The target was a thiol-disulfide isomerase/thioredoxin.

Target sequence: MNRRLWIFGGAGAAAALAGLAWRQAGEQPAAATAPAAAASAPGAKPGPRGEPAPDSLWQTRLPQPGGGELVMQSLRGQLLLINFWATWCVPCVKEMPELDQFQREHAARGWHVVGLALDNAKAVREFLARAPVSYAIGLAGFEGTDLARQLGNDKGGLPFTVVVNRQGEIVKRRLGQTHLAELTAWAAEF

Starting binder sequence: SSEEEFDRLLASMSSEEINALFGAVFLAMKQLERKGEKLSELEIRKTRRVIERYREAYGEEEADRKFVEEQVEAMERLLEKFINQ

The two are predicted to dock like this:
């Protein structure tokens, strides 16, 4: 709430960057990484169930920073980790190397990390030139907040992460920074 | 005046700072809209100045012009909901 006062109060405009950064501080880390004892390959778990993701998710088509289009419909049926972020969001950018590591380690099991940037195209391209990731990025623009809300981001903050199962159901939501141990623990549930 | 001070602040900000401010204003206004809260006339004018500065910072790149205009239009549509209260 105090964001209104410092953003619109004049002096607060200069502090806008700092104000957004600390709002995203400090989701508790997930429990220590369970070893993937399931790496001895039990049969497929039924996995967590949840509510269907809205049709608006699957209808989403976004330009990519490097050209071409991210088409969410084409990812339906995969295990999706959808991450809403911005280049000016400090906890967002701090978690990106761990999201990238998660993607590399879990892609063979059908996981897809998708970063939806609530940002302008130039800022995203310049950021990714210095700190590249291997997972898909879509340029959602600032109206991407509407999609984030439809996926359950009631508070409107960043970063916001959603897991969608192979049945197209939302099964996890996290507002705030994630860590690799937490992500790995989530993946072990599938 | 408070408005003149705000204009001097905006003029001093880098493109990166303007981008962050634009995003912060957008998110704050979405939350205010959800709560049914209003903006003052001064807040409306300051938001228009942020939009103008954002367009100056990002609107001239040919490859990004359409995307930037879409972001500006989104902010303008959001702002219009407060003007007609």

All structures and binding outcomes below were computed predictions, and none was tested by experiment.

## Mutant 1: A24M

A24, on the binder's second helix, only grazed target I7. A24M probably improved binding, according to the prediction, and this mutant became the running best. The methionine packed against target W88, and binder K30 gained a contact with target T145. The longer nonpolar side chain seemingly reached an aromatic surface that alanine could not.

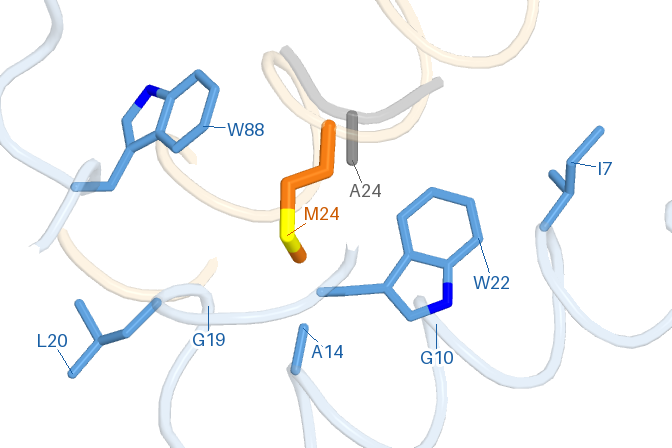
A24M is shown with target residues including I7, W22 and W88, with the old side chain gray, the new one orange and the target's residues blue. Each close-up shows one of several predicted models, with close polar atoms joined by dashes; the description keeps to bonds found in a majority of the models.

## Mutant 2: F26I, K30T and K35D

On helix 2, binder F26 lay against target F142, E143 and T145. Binder K30 touched target T145 and formed a salt bridge with D146, while binder K35 had no stable partner. With these substitutions, recognition of the target was predicted to deteriorate sharply.

I26 retained only target F142, and neither T30 nor D35 made a lasting contact. Hydrogen bonds to target N120 and K155 also disappeared. Losing the ring and the salt bridge were both plausible causes, but their effects could not be separated.

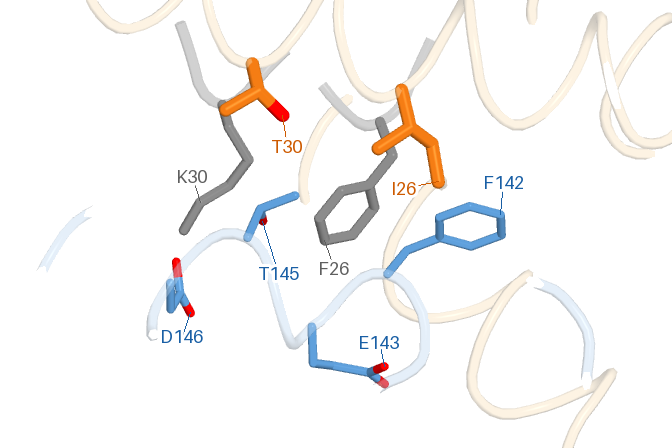
F26I and K30T are shown with target F142, E143, T145 and D146.

## Mutant 3: S40E

S40, in a binder loop, brushed target R4. Introducing S40E left the predicted affinity essentially unchanged. The glutamate found no steady partner, which suggested that a negative charge here was poorly placed to pair with the arginine.

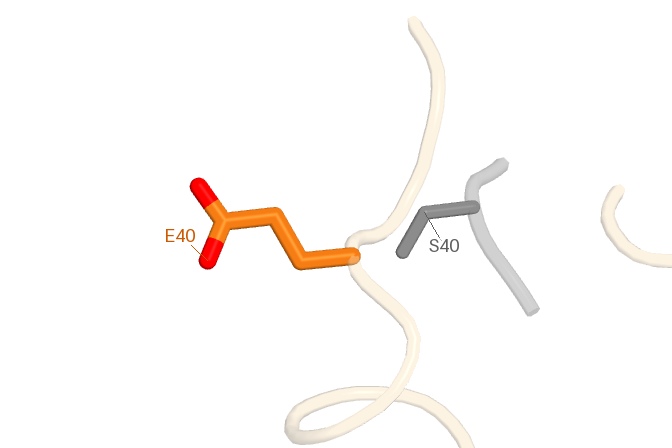
S40E is shown with no target residue near enough to be drawn.

## Mutant 4: Q71H

Binder Q71, on helix 4, rested on target G141 and F142 and hydrogen-bonded to the F142 backbone. In modelled binding, the Q71H mutant fell far short of the running best.

Histidine touched target N120, G141 and F142 but lacked the hydrogen bond, and helix 2 lost contacts with target E143 and T145. The rigid ring probably could not place a polar atom where the flexible amide had.

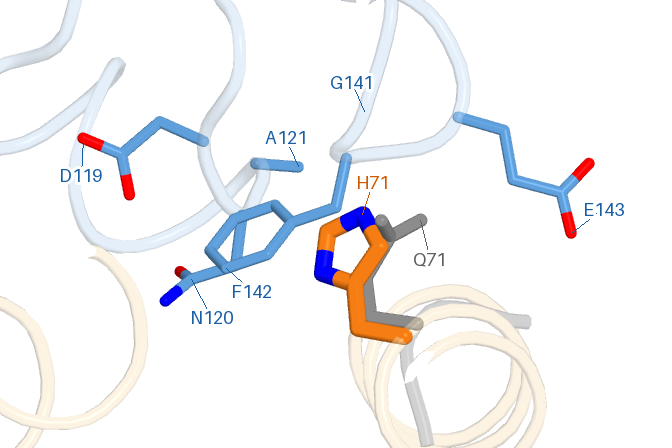
Q71H is shown with target residues including N120, G141 and F142.

## Mutant 5: L21V

Binder L21, on helix 2, had no persistent contact with the target. If the binder took on L21V, its engagement was expected to be largely preserved.

Valine skimmed target A14 and the binder shifted. Binder F6 met target L17, while binder E37, K38 and E43 lost their links to target R4. Those links were apparently dispensable or compensated, and the running best stayed as it was.

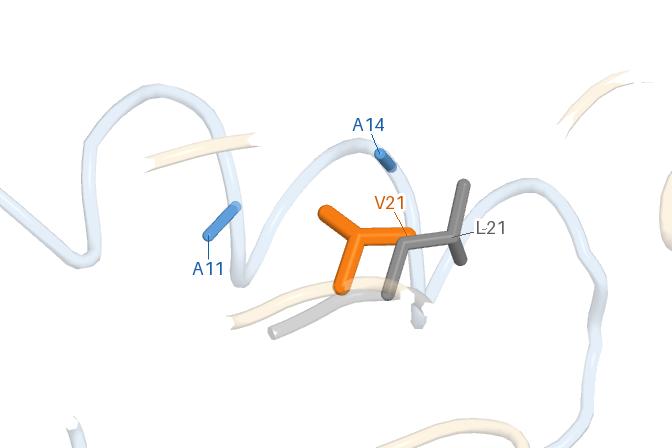
L21V is shown with target A11 and A14.

## Mutant 6: M24Y

Binder M24, retained from the first mutant, packed against target W88. M24Y was predicted to impair binding. Tyrosine still touched W88 and also reached target W22, so the contacts alone did not explain the decline. A bulky, rigid ring may have fitted less comfortably than an aliphatic chain.

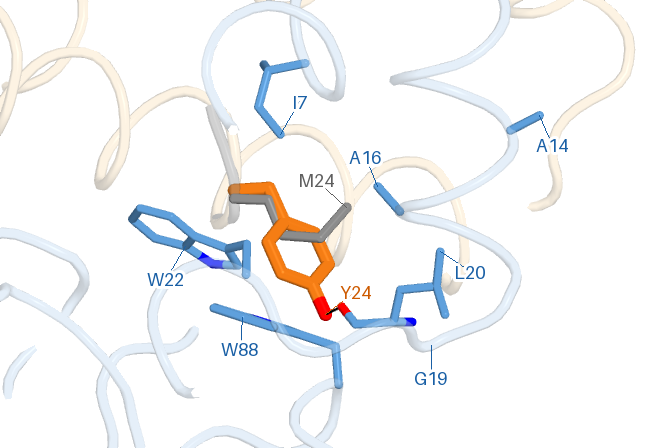
M24Y is shown with target residues including W22 and W88.

## Mutant 7: F6Y, N19H and E61I

Binder F6, on helix 1, had no regular target partner. Binder N19, on helix 2, hydrogen-bonded to target D119 and N120, and binder E61, in a loop, lightly touched target K122. Once all three substitutions were made, computed recognition of the target deteriorated greatly.

The binder could no longer be placed reliably on the target. Histidine may have been awkward beside target D119 and N120, but no single substitution could be blamed.

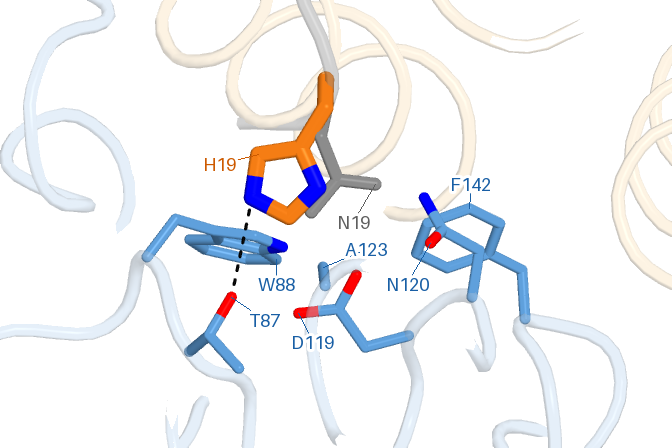
N19H is shown with target residues including W88, D119 and N120.

## Mutant 8: E43Y

Binder E43, on helix 3, formed a salt bridge with target R4 and lay against target F8. Introducing E43Y made no appreciable difference to predicted affinity. In a shifted pose, tyrosine kept the F8 contact, but the links from binder positions 37, 38 and 43 to R4 were lost. Again, that arginine appeared to contribute little.

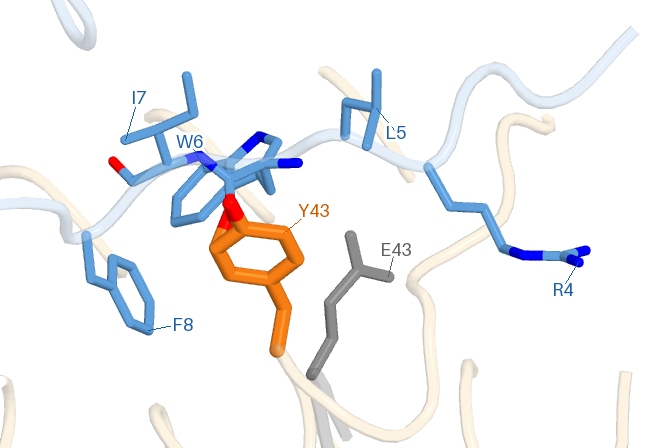
E43Y is shown with target residues including R4 and F8.

## Mutant 9: F26M

The ring of binder F26 contacted target F142, E143 and T145. The F26M mutant's predicted binding underperformed the running best by a wide margin.

Methionine kept target F142 and T145 but not E143. Binder A74 traded target E143 for F142, and binder L27 lost target T145. Hydrophobic character alone seemed insufficient at position 26, where a broad, flat ring probably suited target F142 and supported the surrounding packing.

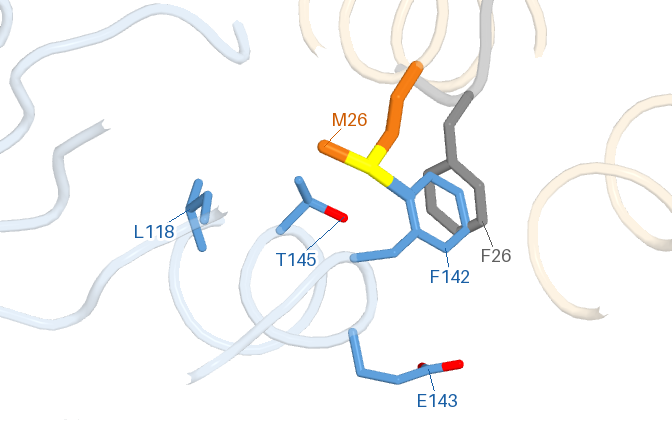
F26M is shown with target L118, F142, E143 and T145.

## Mutant 10: E43W

Binder E43, the partner of target R4 and F8, was next replaced by tryptophan. With E43W, engagement of the target was expected to stay about the same. The pose moved, the indole met target W22, and the links to R4 were lost. Since glutamate, tyrosine and tryptophan performed alike, this position was probably peripheral, and E43 was retained.

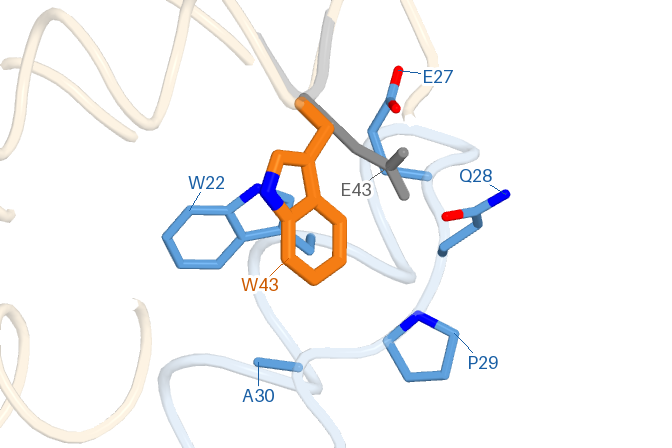
E43W is shown with the old binder laid onto the new pose, near target residues including W22, E27 and P29.

## Mutant 11: L21F, F22A and L39D

On binder helix 2, L21 lacked a steady partner, whereas F22 packed against target F142. Binder L39, in a loop, just reached target R4. Together, the substitutions were predicted to impair binding severely.

No dependable pose emerged from which to read new contacts. Removing the ring of F22 was a reasonable suspect, although the other two substitutions could have contributed.

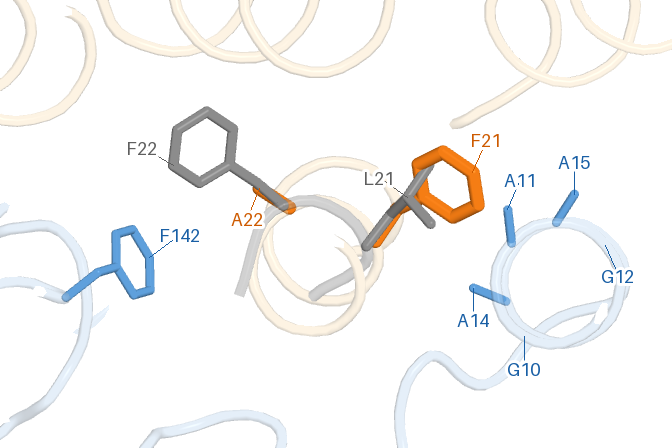
L21F and F22A are shown with the mutant laid onto the earlier design's pose, near target residues including A11, A14 and F142.

## Mutant 12: A74L

Binder A74, on helix 4, sat against target E143. When A74L was made, modelled recognition continued much as before, and alanine was kept. Leucine touched both target F142 and E143, but binder F26 lost E143, and binder L27 and K30 lost target T145. The added packing may simply have offset what was displaced.

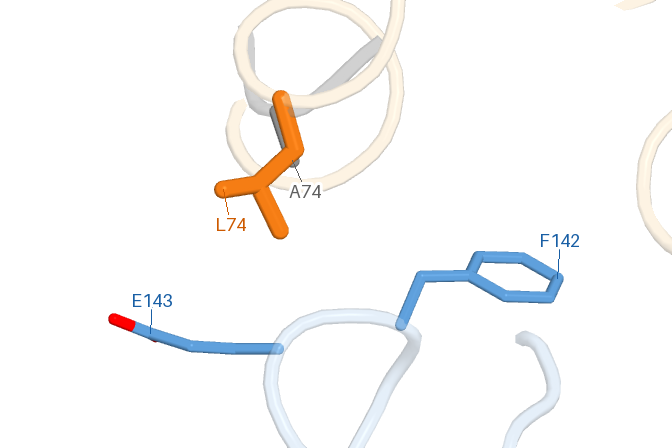
A74L is shown with target F142 and E143.

## Mutant 13: Q31D

Binder Q31, on helix 2, hydrogen-bonded to the backbone of target K155. Introducing Q31D greatly decreased the predicted affinity.

The binder shifted, and aspartate made only glancing contact with target R3 and K155. Being shorter than glutamine and lacking a side-chain hydrogen-bond donor, it probably could not hold this target loop.

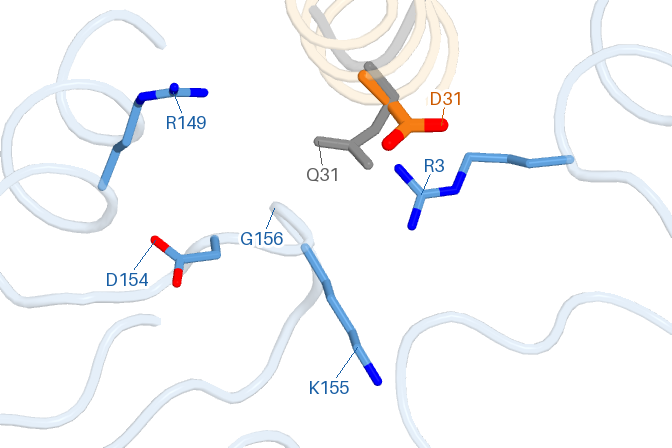
Q31D is shown with target residues including R3, D154 and K155.

## Mutant 14: G23I, Y58E and A74K

Binder G23, on helix 2, lay just within reach of target W88 and F142. Binder Y58, on helix 3, rested on target N120 and K122, and binder A74 on target E143. The triple mutant's computed binding lagged far behind the running best.

Its position on the target was too uncertain to interpret. Branched isoleucine might have crowded the space between the target's rings, though either new charge could also have been harmful.

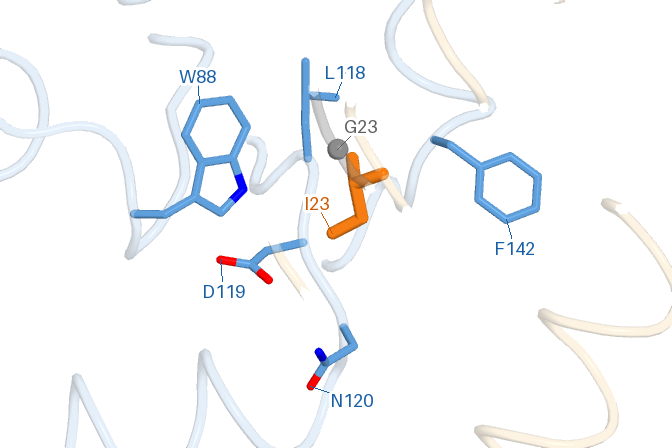
G23I is shown with target residues including W88, L118 and F142.

## Mutant 15: F67D

Binder F67, on helix 4, packed against target P63, N120, A121, L139 and G141. If the binder took on F67D, its engagement was expected to be enhanced, and the substitution joined M24 in the running best.

Aspartate touched target A121 and hydrogen-bonded to its backbone. A carboxylate suits the exposed backbone NH groups at the start of a helix, which may explain why a small polar residue surpassed a ring with broader contact.

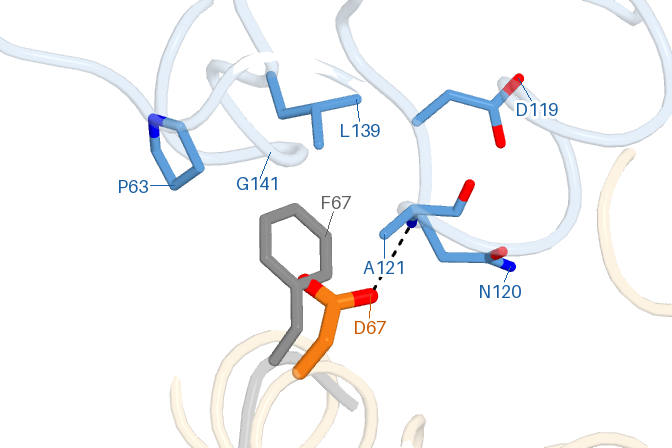
F67D is shown with target residues including N120, A121 and L139.

## Mutant 16: G23M

Binder G23 still made only faint contact with target W88 and F142. G23M probably weakened binding, judging by the prediction.

Methionine packed against target W88, L118 and F142, but the pose shifted. Although binder Y54 gained target F142, binder M24 and L27 both lost target W88, and L27 also lost target L158. Glycine likely allowed the helix to lie close enough for these neighbors to pack.

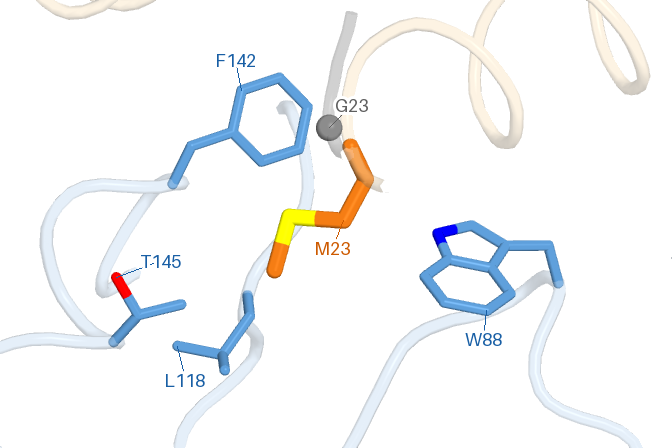
G23M is shown with target W88, L118, F142 and T145.

## Mutant 17: M24I, V25T and Y58N

Binder M24 contacted target W88, its neighbor V25 touched target I7 and F8, and binder Y58 lay on target N120 and K122. With these substitutions, recognition was predicted to improve, and all three were carried forward.

I24 kept target W88, T25 kept target F8, and N58 hydrogen-bonded to target N120, against which binder Y54 now packed. Binder N19 lost its hydrogen bonds to target D119 and N120, and binder F26 lost target E143. Reorganized contacts around N120 may have helped, but the gain could be assigned only to the combination.

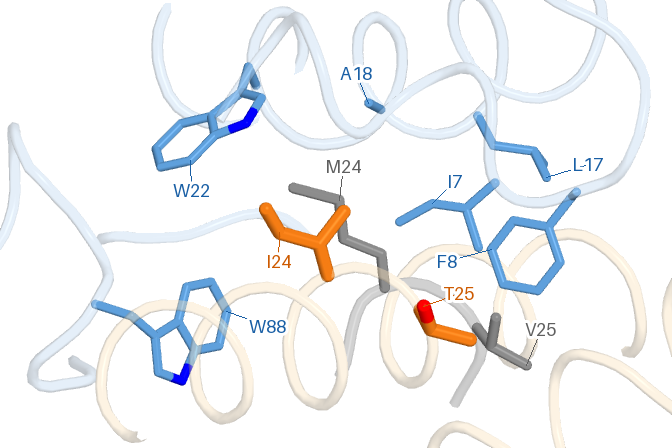
M24I and V25T are shown with target residues including I7, F8 and W88.

## Mutant 18: E17N, F26R and L27V

On binder helix 2, E17 had no stable partner, F26 touched target F142 and T145, and L27 touched target W88 and L158. Introducing these substitutions lowered the computed affinity steeply.

N17 reached target A16 and the L17 backbone, and V27 met target T145. R26 packed against target F142 and E143, hydrogen-bonded to T145 and the F142 backbone, and formed a salt bridge with D146. Elsewhere, despite some gains, binder I24 lost target W88 and binder R34 lost its hydrogen bond to target D154. The new polar contacts probably failed to repay the disturbed nonpolar packing, consistent with the other replacements of F26, although arginine was not tested alone.

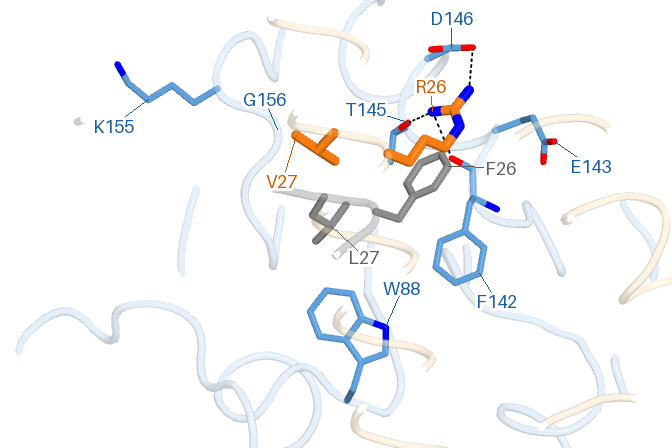
F26R and L27V are shown with target residues including W88, F142, T145 and D146.

## The final design

Mutant 17 was the best design overall. It differed from the start by A24I, V25T, Y58N and F67D, and was predicted to bind far better, with a confidently modelled interface.

Final binder sequence: SSEEEFDRLLASMSSEEINALFGITFLAMKQLERKGEKLSELEIRKTRRVIERYREANGEEEADRKDVEEQVEAMERLLEKFINQ

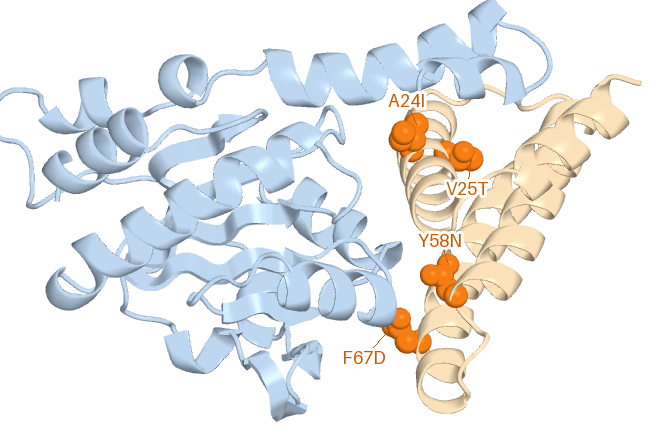
The final complex is shown with the target pale blue, the binder pale orange and the side chains that differ from the start as orange spheres.

## What the predictions favored

The predictions favored a nonpolar face on binder helix 2 against target W88 and F142. It combined phenylalanines at 22 and 26, a medium-sized aliphatic residue at 24, leucine at 27 and glycine at 23. Single substitutions supported the preferences at 23, 24 and 26, whereas 22 and 27 were changed only in combinations.

Around this face, the favored polar residues hydrogen-bonded to the target's backbone: binder Q31 to K155, D67 to A121 and Q71 to F142. The best design also directed binder Y54 and N58 toward target N120, and kept salt bridges from binder K30, D64 and R77 to target D146, R125 and E143, respectively, though none of these was tested alone.

The single substitutions at binder positions 21, 40, 43 and 74 made little predicted difference. The changes to avoid were added bulk at 23, tyrosine at 24, loss of the ring at 26 and loss of the backbone hydrogen bonds made by the glutamines at 31 and 71.